Nanobody substitutions against a DivIVA domain-containing protein

The target is a DivIVA domain-containing protein from Actinomycetes: MSQYFQVGKVDLWNPSNRVAELFVRTSEAVAPLVGVPTGIGPMRADDYEIDLDVFVGFVDALVSQYRRSSHPILRSLLEGFLATALVLVDRADRDLPALRADAPLDPRDVSVGADGISPLGDAERLKQLAVAQARAMPR

The starting nanobody is: QVQLVESGGGLVQAGGSLRLSCAASGFTVSLNRMAWYRQAPGKEREWVAAIGGFDGSPKYADSVKGRFTISRDNAKNTVYLQMNSLKPEDTAVYYCYVALRREYWGQGTQVTVSA

Structure prediction before any mutation:
């Protein structure tokens, strides 16, 4: 059985039910990091309708958090979700300013590990992961 | 240094075909959404087609759907616009475009379609 993630009449992704549910539950689990709604609506007739402006804002805020944090566990836990979400945003013909920003590091978001400051989240790494994810994301 | 260099424009009769190329340097084509725009004399620049950065999904303006095909060759870091069934109203300067830290445009290549 499969489900669709849609914006209006446009299908963005057709995962299995199991993968769709995991993606939605993951979005809900990470939403508190950024304090905004996900934009993913409830399932109706095997479909999830995405409020595109809300979803783009949600994903952009997570990308900003990822790029401004040096905590390696935060980066690791967010990467798979973000890479998948980036594909959805790209298929919906939208941009993420936080992927393109050249804004300076916010020192209040820097996390220090046992061996000093870990590297920040890398926009190019997220893009490379999104390329790999897209190969497994039928429409 | 980001650079976009278009080529492949020219003069062609209505119903003919042209293939435009956009050779990119200073960034990776397969990681970024890229687009073609065109500008006819006395008109505003208008979007023609885009290709998604991650899976290469194409999107087209209604005026060119079914006639134009956007594609890319990641090994050559190049984006193409195959233009078939050309009409005189397709006459314009065609520009390659990418948005990175800032917007980048190529120099443009002239396409002229005669009746």
């Amino acid at each position: 059985m499969s489900q669709y993630f849609q914006v209006g009449k446009v299908d963005l992704w057709n995962p299995s039910n199991r993968v769709a549910e995991l993606f939605v539950r993951t979005s809900e689990a990470v939403a508190p990091l950024v304090g905004v709604p996900t934009g993913i609506g409830p399932m109706r007739a095997d479909d999830y309708e995405i409020d595109l402006d809300v979803f783009v804002g949600f994903v952009d805020a997570l990308v900003s958090q990822y790029r401004r944090s040096s905590h390696p566990i935060l980066r690791s836990l967010l990467e798979g979700f973000l890479a998948t979400a980036l594909v959805l945003v790209d298929r919906a013909d939208r941009d993420l300013p936080a992927l393109r920003a050249d804004a300076p590091l916010d020192p209040r978001d820097v996390s220090v590990g046992a061996d000093g400051i870990s590297p920040l989240g890398d926009a190019e790494r997220l893009k490379q992961l999104a390329v790999a994810q897209a190969r497994a994301m039928p429409r | 240094q980001v650079q976009l260099v278009e080529s492949g424009g020219g003069l062609v009769q209505a119903g003919g075909s042209l293939r435009l190329s956009c050779a990119a340097s200073g960034f990776t084509v397969s990681l970024n959404r890229m687009a073609w725009y065109r500008q006819a004399p006395g008109k505003e620049r208008e979007w023609v087609a885009a290709i998604g950065g991650f899976d290469g999904s194409p999107k087209y303006a209604d005026s060119v759907k079914g006639r134009f095909t956007i594609s890319r060759d990641n090994a050559k870091n190049t984006v193409y616009l195959q233009m078939n069934s050309l009409k005189p109203e397709d006459t314009a300067v065609y520009y390659c475009y990418v948005a990175l830290r800032r917007e980048y445009w190529g120099q443009g290549t002239q396409v002229t379609v005669s009746a």

The site includes two helical stretches of the target, Leu86 to Arg91 and Glu124 to Ala134, which present hydrophobic side chains among charged ones. Target loops add Asp93, Asp95, Arg100 to Ala103, and Arg139. Each chain is numbered sequentially, without an antibody numbering scheme, and all substitutions are in the nanobody. The structures and effects come from a structure prediction model, and real binding may differ.

1. The mutant combines R33D in CDR1 with A99L in CDR3. Arg33 forms salt bridges with target Asp93 and Asp95, while Ala99 grazes target Arg100. Predicted affinity falls sharply, and the model cannot place the nanobody reliably. An aspartate facing two others would plausibly be repelled, though Leu99 may also contribute.

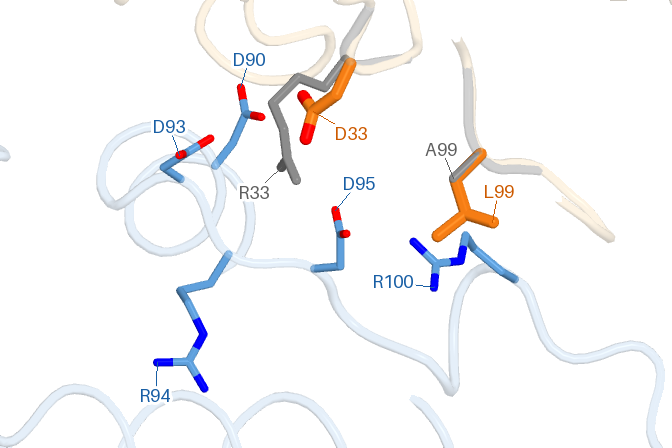
R33D and A99L are overlaid on the earlier pose near target Asp93, Asp95 and Arg100, with old side chains gray, new ones orange and target residues blue. Only one of the repeated predictions is pictured each time, with dashes for its possible hydrogen bonds; the text follows the consensus of the predictions, so the two can differ.

2. D55E in CDR2 is paired with A99R. Asp55 makes a salt bridge with target Arg91 but lies near the like-charged Asp90, and Ala99 has only its faint contact. The pair is predicted to be tolerated, without gain, so the starting design stays. Glu55 keeps the bridge and reaches target Ala134, while Arg99 rests against target Arg100 despite their shared charge. Losing a backbone hydrogen bond from nanobody Phe54 and a salt bridge from nanobody Lys59 may offset these additions.

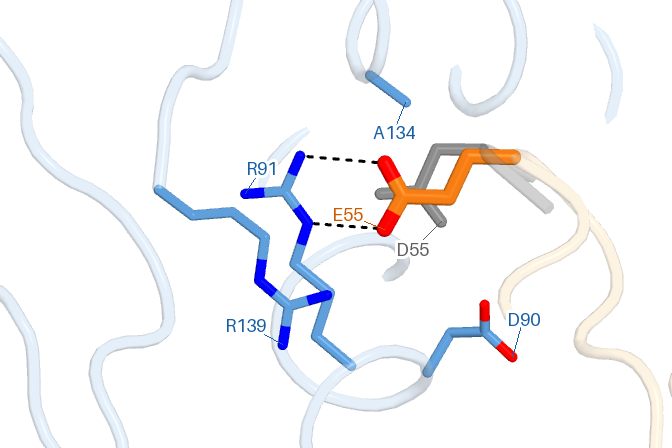
D55E is shown with target Asp90, Arg91, Ala134 and Arg139.

3. F54Y and D55E alter neighbors in CDR2. Phe54 nestles among target Leu86, Val87, Asp90, Lys127, Ala130 and Val131, its backbone hydrogen-bonded to Asp90, while Asp55 pairs with target Arg91. The combination is predicted to be severely damaging, and no dependable pose emerges. Since mutant 2 accommodates Glu55, suspicion falls on tyrosine's hydroxyl, which may be costly to bury in a largely nonpolar pocket.

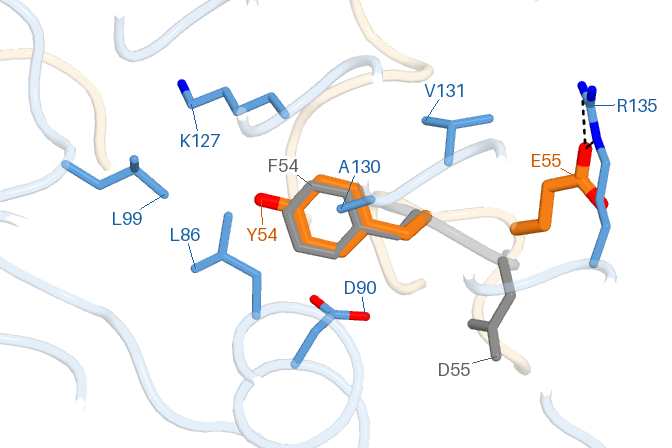
F54Y and D55E are shown with target Leu86, Asp90, Lys127, Val131 and Arg135.

4. L31A and R33H both lie in CDR1, where Leu31 leans on target Lys127 and Gln128, and Arg33 bridges to target Asp93 and Asp95. These changes are expected to hurt binding. Ala31 retains only the Lys127 contact, and His33 merely brushes target Asp90. Reduced packing, lost charge pairing or both could be responsible.

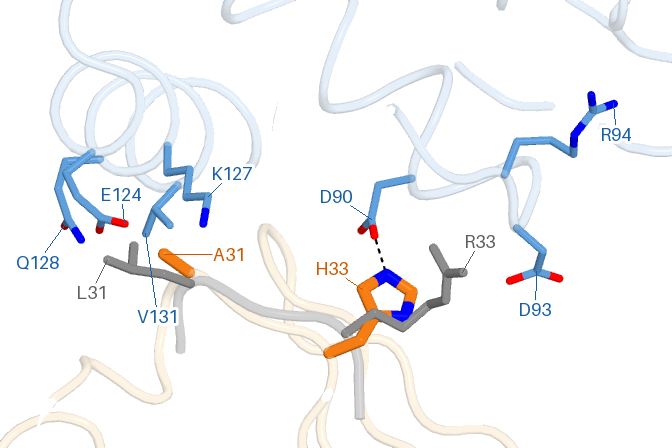
L31A and R33H are shown with target Asp90, Asp93, Lys127 and Gln128.

5. G53A in CDR2 accompanies R101G in CDR3. The backbone of Gly53 hydrogen-bonds to target Asp90, and Arg101 has a salt bridge with target Asp102. Predicted affinity rises, making this the best design so far, and both substitutions carry forward. Ala53 keeps its backbone bond, although neighboring Phe54 loses its own, and Gly101 hardly meets the target. The contacts do not explain the gain, but alanine might stiffen CDR2.

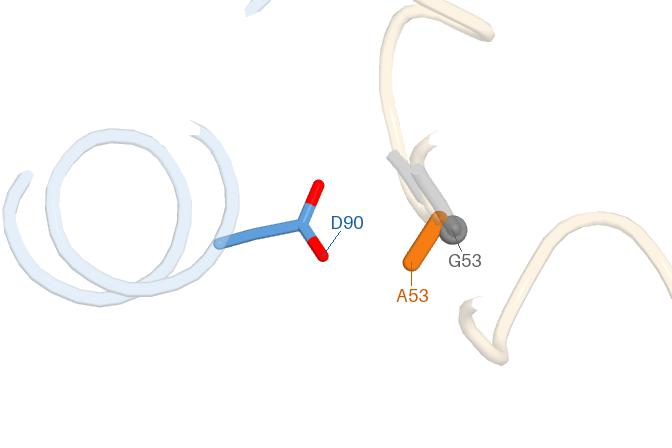
G53A is shown beside target Asp90.

6. This mutant carries N32F, F54D and K59Y. Asn32 hydrogen-bonds to target Lys127, Phe54 fills the pocket between the helices, and Lys59 pairs with target Asp93. Together they are predicted to diminish binding greatly, leaving the pose uncertain. A small carboxylate is probably a poor fit for the pocket, especially beside target Asp90, although the other changes also remove polar interactions.

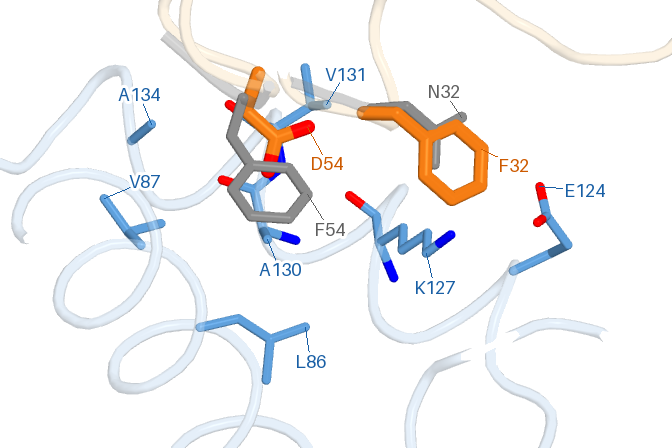
F54D and N32F are overlaid on the earlier pose near target Leu86, Val87, Lys127 and Val131.

7. N32Y and F54R replace the hydrogen-bond partner of target Lys127 and the ring that sits against target Leu86, Val87 and Val131. Predicted affinity drops steeply, with no trustworthy placement. Arginine would bring a charge into hydrophobic surroundings near Lys127, a likely cause, though this mutant cannot separate it from Tyr32.

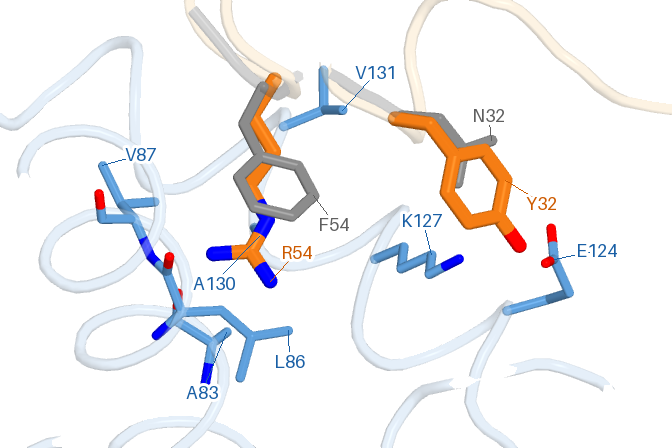
F54R and N32Y are overlaid on the earlier pose near target Leu86, Val87, Glu124 and Lys127.

8. F54Y is combined with G101L. Phe54 occupies the pocket, whereas Gly101 only skims target Arg100 and Asp102. The pair is predicted to be damaging. Yet Tyr54 touches the same residues as phenylalanine, Leu101 meets target Ala103, and nanobody Ser57 hydrogen-bonds to target Arg139. These contacts reveal no cause, so the cost may lie in burying the hydroxyl or losing glycine's flexibility.

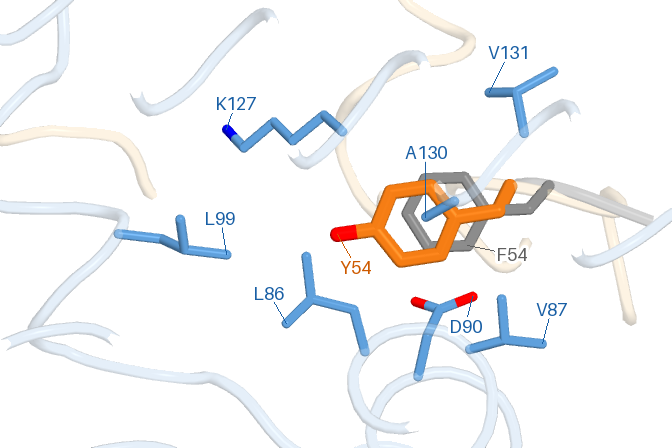
F54Y is shown among target Leu86, Val87, Asp90, Lys127, Ala130 and Val131.

9. N32Y joins L100F in CDR3. Asn32 bonds to target Lys127, and Leu100 lightly touches target Asp102. Predicted affinity is essentially unchanged, and neither substitution is kept. Tyr32 loses the hydrogen bond, but Phe100 settles against target Ala101, and nanobody Asp55 and Ser57 pick up target Ala134 and Arg139, respectively. Gains and losses may cancel. This tolerance of Tyr32 points to Arg54 as the main problem in mutant 7.

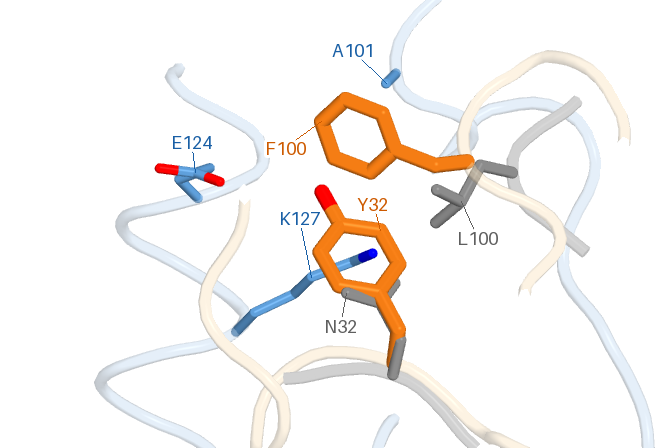
N32Y and L100F are shown with target Ala101, Glu124 and Lys127.

10. D55Y, L100M and R102L are introduced together. Asp55 pairs with target Arg91, while nanobody Leu100 and Arg102 have only glancing contact with target Asp102. The trio is expected to hurt binding badly, and the model settles on no convincing pose. Exchanging the salt bridge for a bulky ring beside the pocket is a reasonable suspect, but the CDR3 changes cannot be excluded.

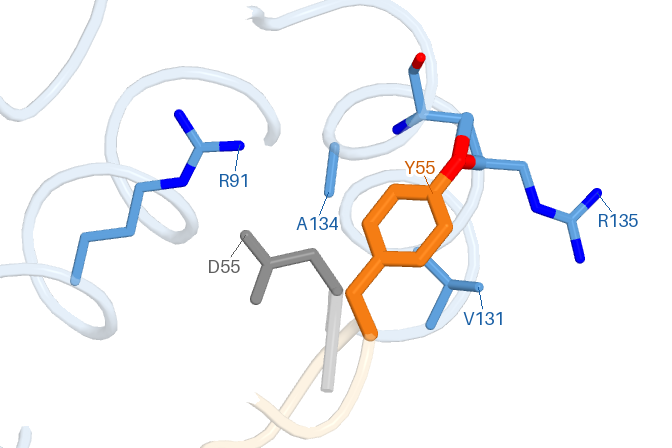
D55Y is shown with target Arg91, Val131, Ala134 and Arg135.

11. F54Y and D55E return, now on the background carrying Ala53 and Gly101. As before, Phe54 lies in the pocket and Asp55 pairs with target Arg91. Predicted affinity falls, though less than in mutant 3. Tyr54 keeps the pocket contacts, while Glu55 touches target Val131 and switches its salt bridge to Arg135. Tyrosine is common to mutants 3, 8 and 11, which suggests that its hydroxyl is unwelcome.

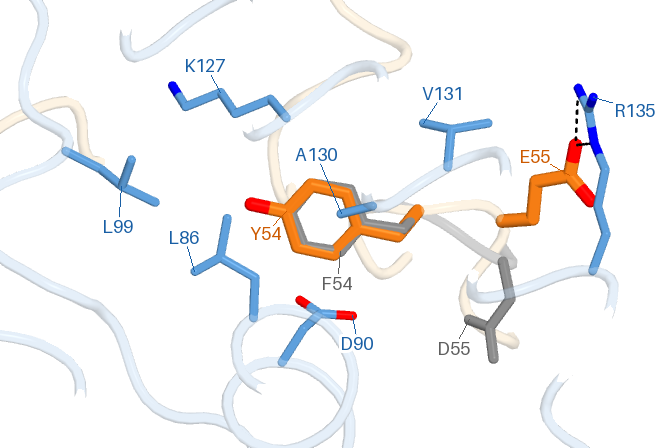
F54Y and D55E are shown with target Leu86, Lys127, Val131 and Arg135.

12. S30K and R33Y modify CDR1. Ser30 grazes target Val131, and Arg33 now bridges to target Asp90 and Asp95 while hydrogen-bonding to the backbone of target Arg94. A large loss of binding is predicted, with no reliable pose. Lysine may be ill suited to a hydrophobic neighbor, or tyrosine may crowd the acidic loop that arginine complements.

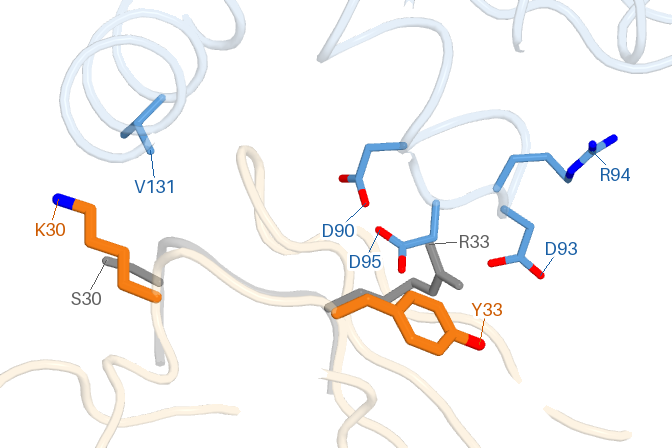
R33Y and S30K are shown with target Asp90, Arg94, Asp95 and Val131.

13. R33P, K59H and A99R span all three CDRs. Arg33 and Lys59 form salt bridges with the target's acidic patch, and Ala99 has no consistent partner. The combination is predicted to be advantageous, and all three enter the new best design so far. Pro33 scarcely reaches target Asp90, His59 stays against target Asp93 without a salt bridge, and Arg99 lies along target Arg100. Nanobody Asp55 and Ser57 gain contacts with target Ala134 and Arg139, respectively. Proline may steady CDR1, or the new contacts may compensate for the lost bridges, but no substitution is isolated.

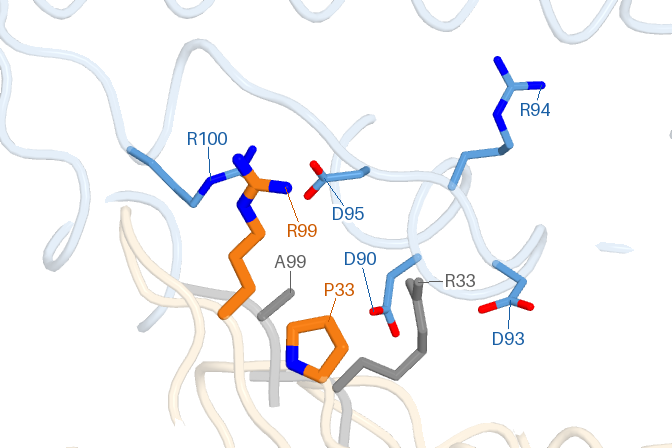
R33P and A99R are shown with target Asp90, Asp93, Asp95 and Arg100.

14. S30A is paired with F54I. Ser30 is just within reach of target Val131, and Phe54 still spans the pocket. Predicted affinity plunges, and the pose becomes unreliable. Ser30 has little contact to lose, so isoleucine is the likelier cause. It is hydrophobic, but its smaller, branched shape may not replace a flat ring.

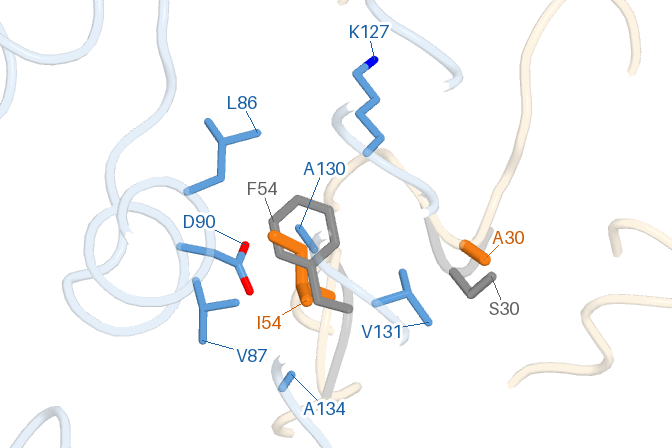
F54I and S30A are shown with target Leu86, Val87, Ala130 and Val131.

15. S30M comes with R102G. Ser30 has its marginal contact with target Val131, and Arg102 has no stable target partner. The pair is predicted to boost binding, and both are kept. Met30 packs against Val131, and the backbone of Gly102 hydrogen-bonds to target Asp102. Methionine plausibly extends the hydrophobic contact while glycine lets CDR3 approach more closely, though their shares are unknown.

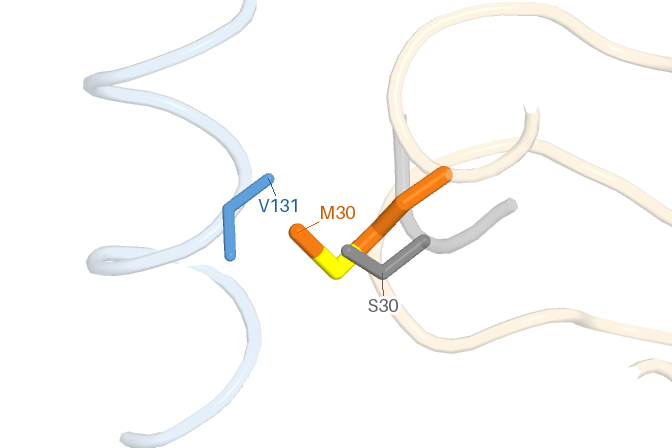
S30M is shown beside target Val131.

Mutant 15 is the best design overall, with a confidently modelled interface and predicted binding far stronger than at the start. It carries S30M, R33P, G53A, K59H, A99R, R101G and R102G.

Its sequence is: QVQLVESGGGLVQAGGSLRLSCAASGFTVMLNPMAWYRQAPGKEREWVAAIGAFDGSPHYADSVKGRFTISRDNAKNTVYLQMNSLKPEDTAVYYCYVRLGGEYWGQGTQVTVSA

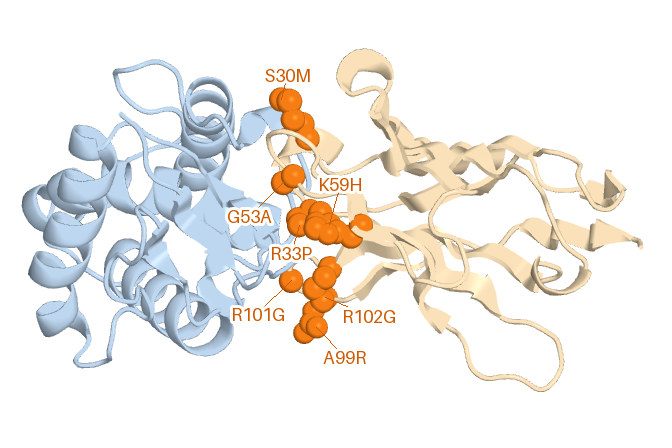
The final complex shows the target in pale blue, the nanobody in pale orange and side chains that differ from the start as orange spheres.

The predictions favor a nanobody anchored by Phe54 among target Leu86, Val87, Ala130 and Val131. Every mutant with tyrosine, isoleucine or a charged residue there fares worse, although each has other changes too. Around this anchor they favor nonpolar side chains, with Met30 on target Val131 and Leu31 along target Glu124, Lys127 and Gln128. An acidic residue at nanobody position 55 suits target Arg91. Hydrogen bonds complete the rim, joining nanobody Asn32, Ser57 and the Ala53 backbone to target Lys127, Arg139 and Asp90, respectively, and nanobody His59 to the backbone of target Arg91.

In CDR3, the predictions favor glycines at 101 and 102, whose backbones join nanobody Tyr104 in bonding to target Asp102. Salt bridges to the target's acidic loop appear dispensable, since the final design has proline at 33 and histidine at 59. Besides replacing Phe54, the changes to avoid on this evidence are aspartate or tyrosine at nanobody position 33, lysine at 30 and tyrosine at 55, bearing in mind that none is tested alone.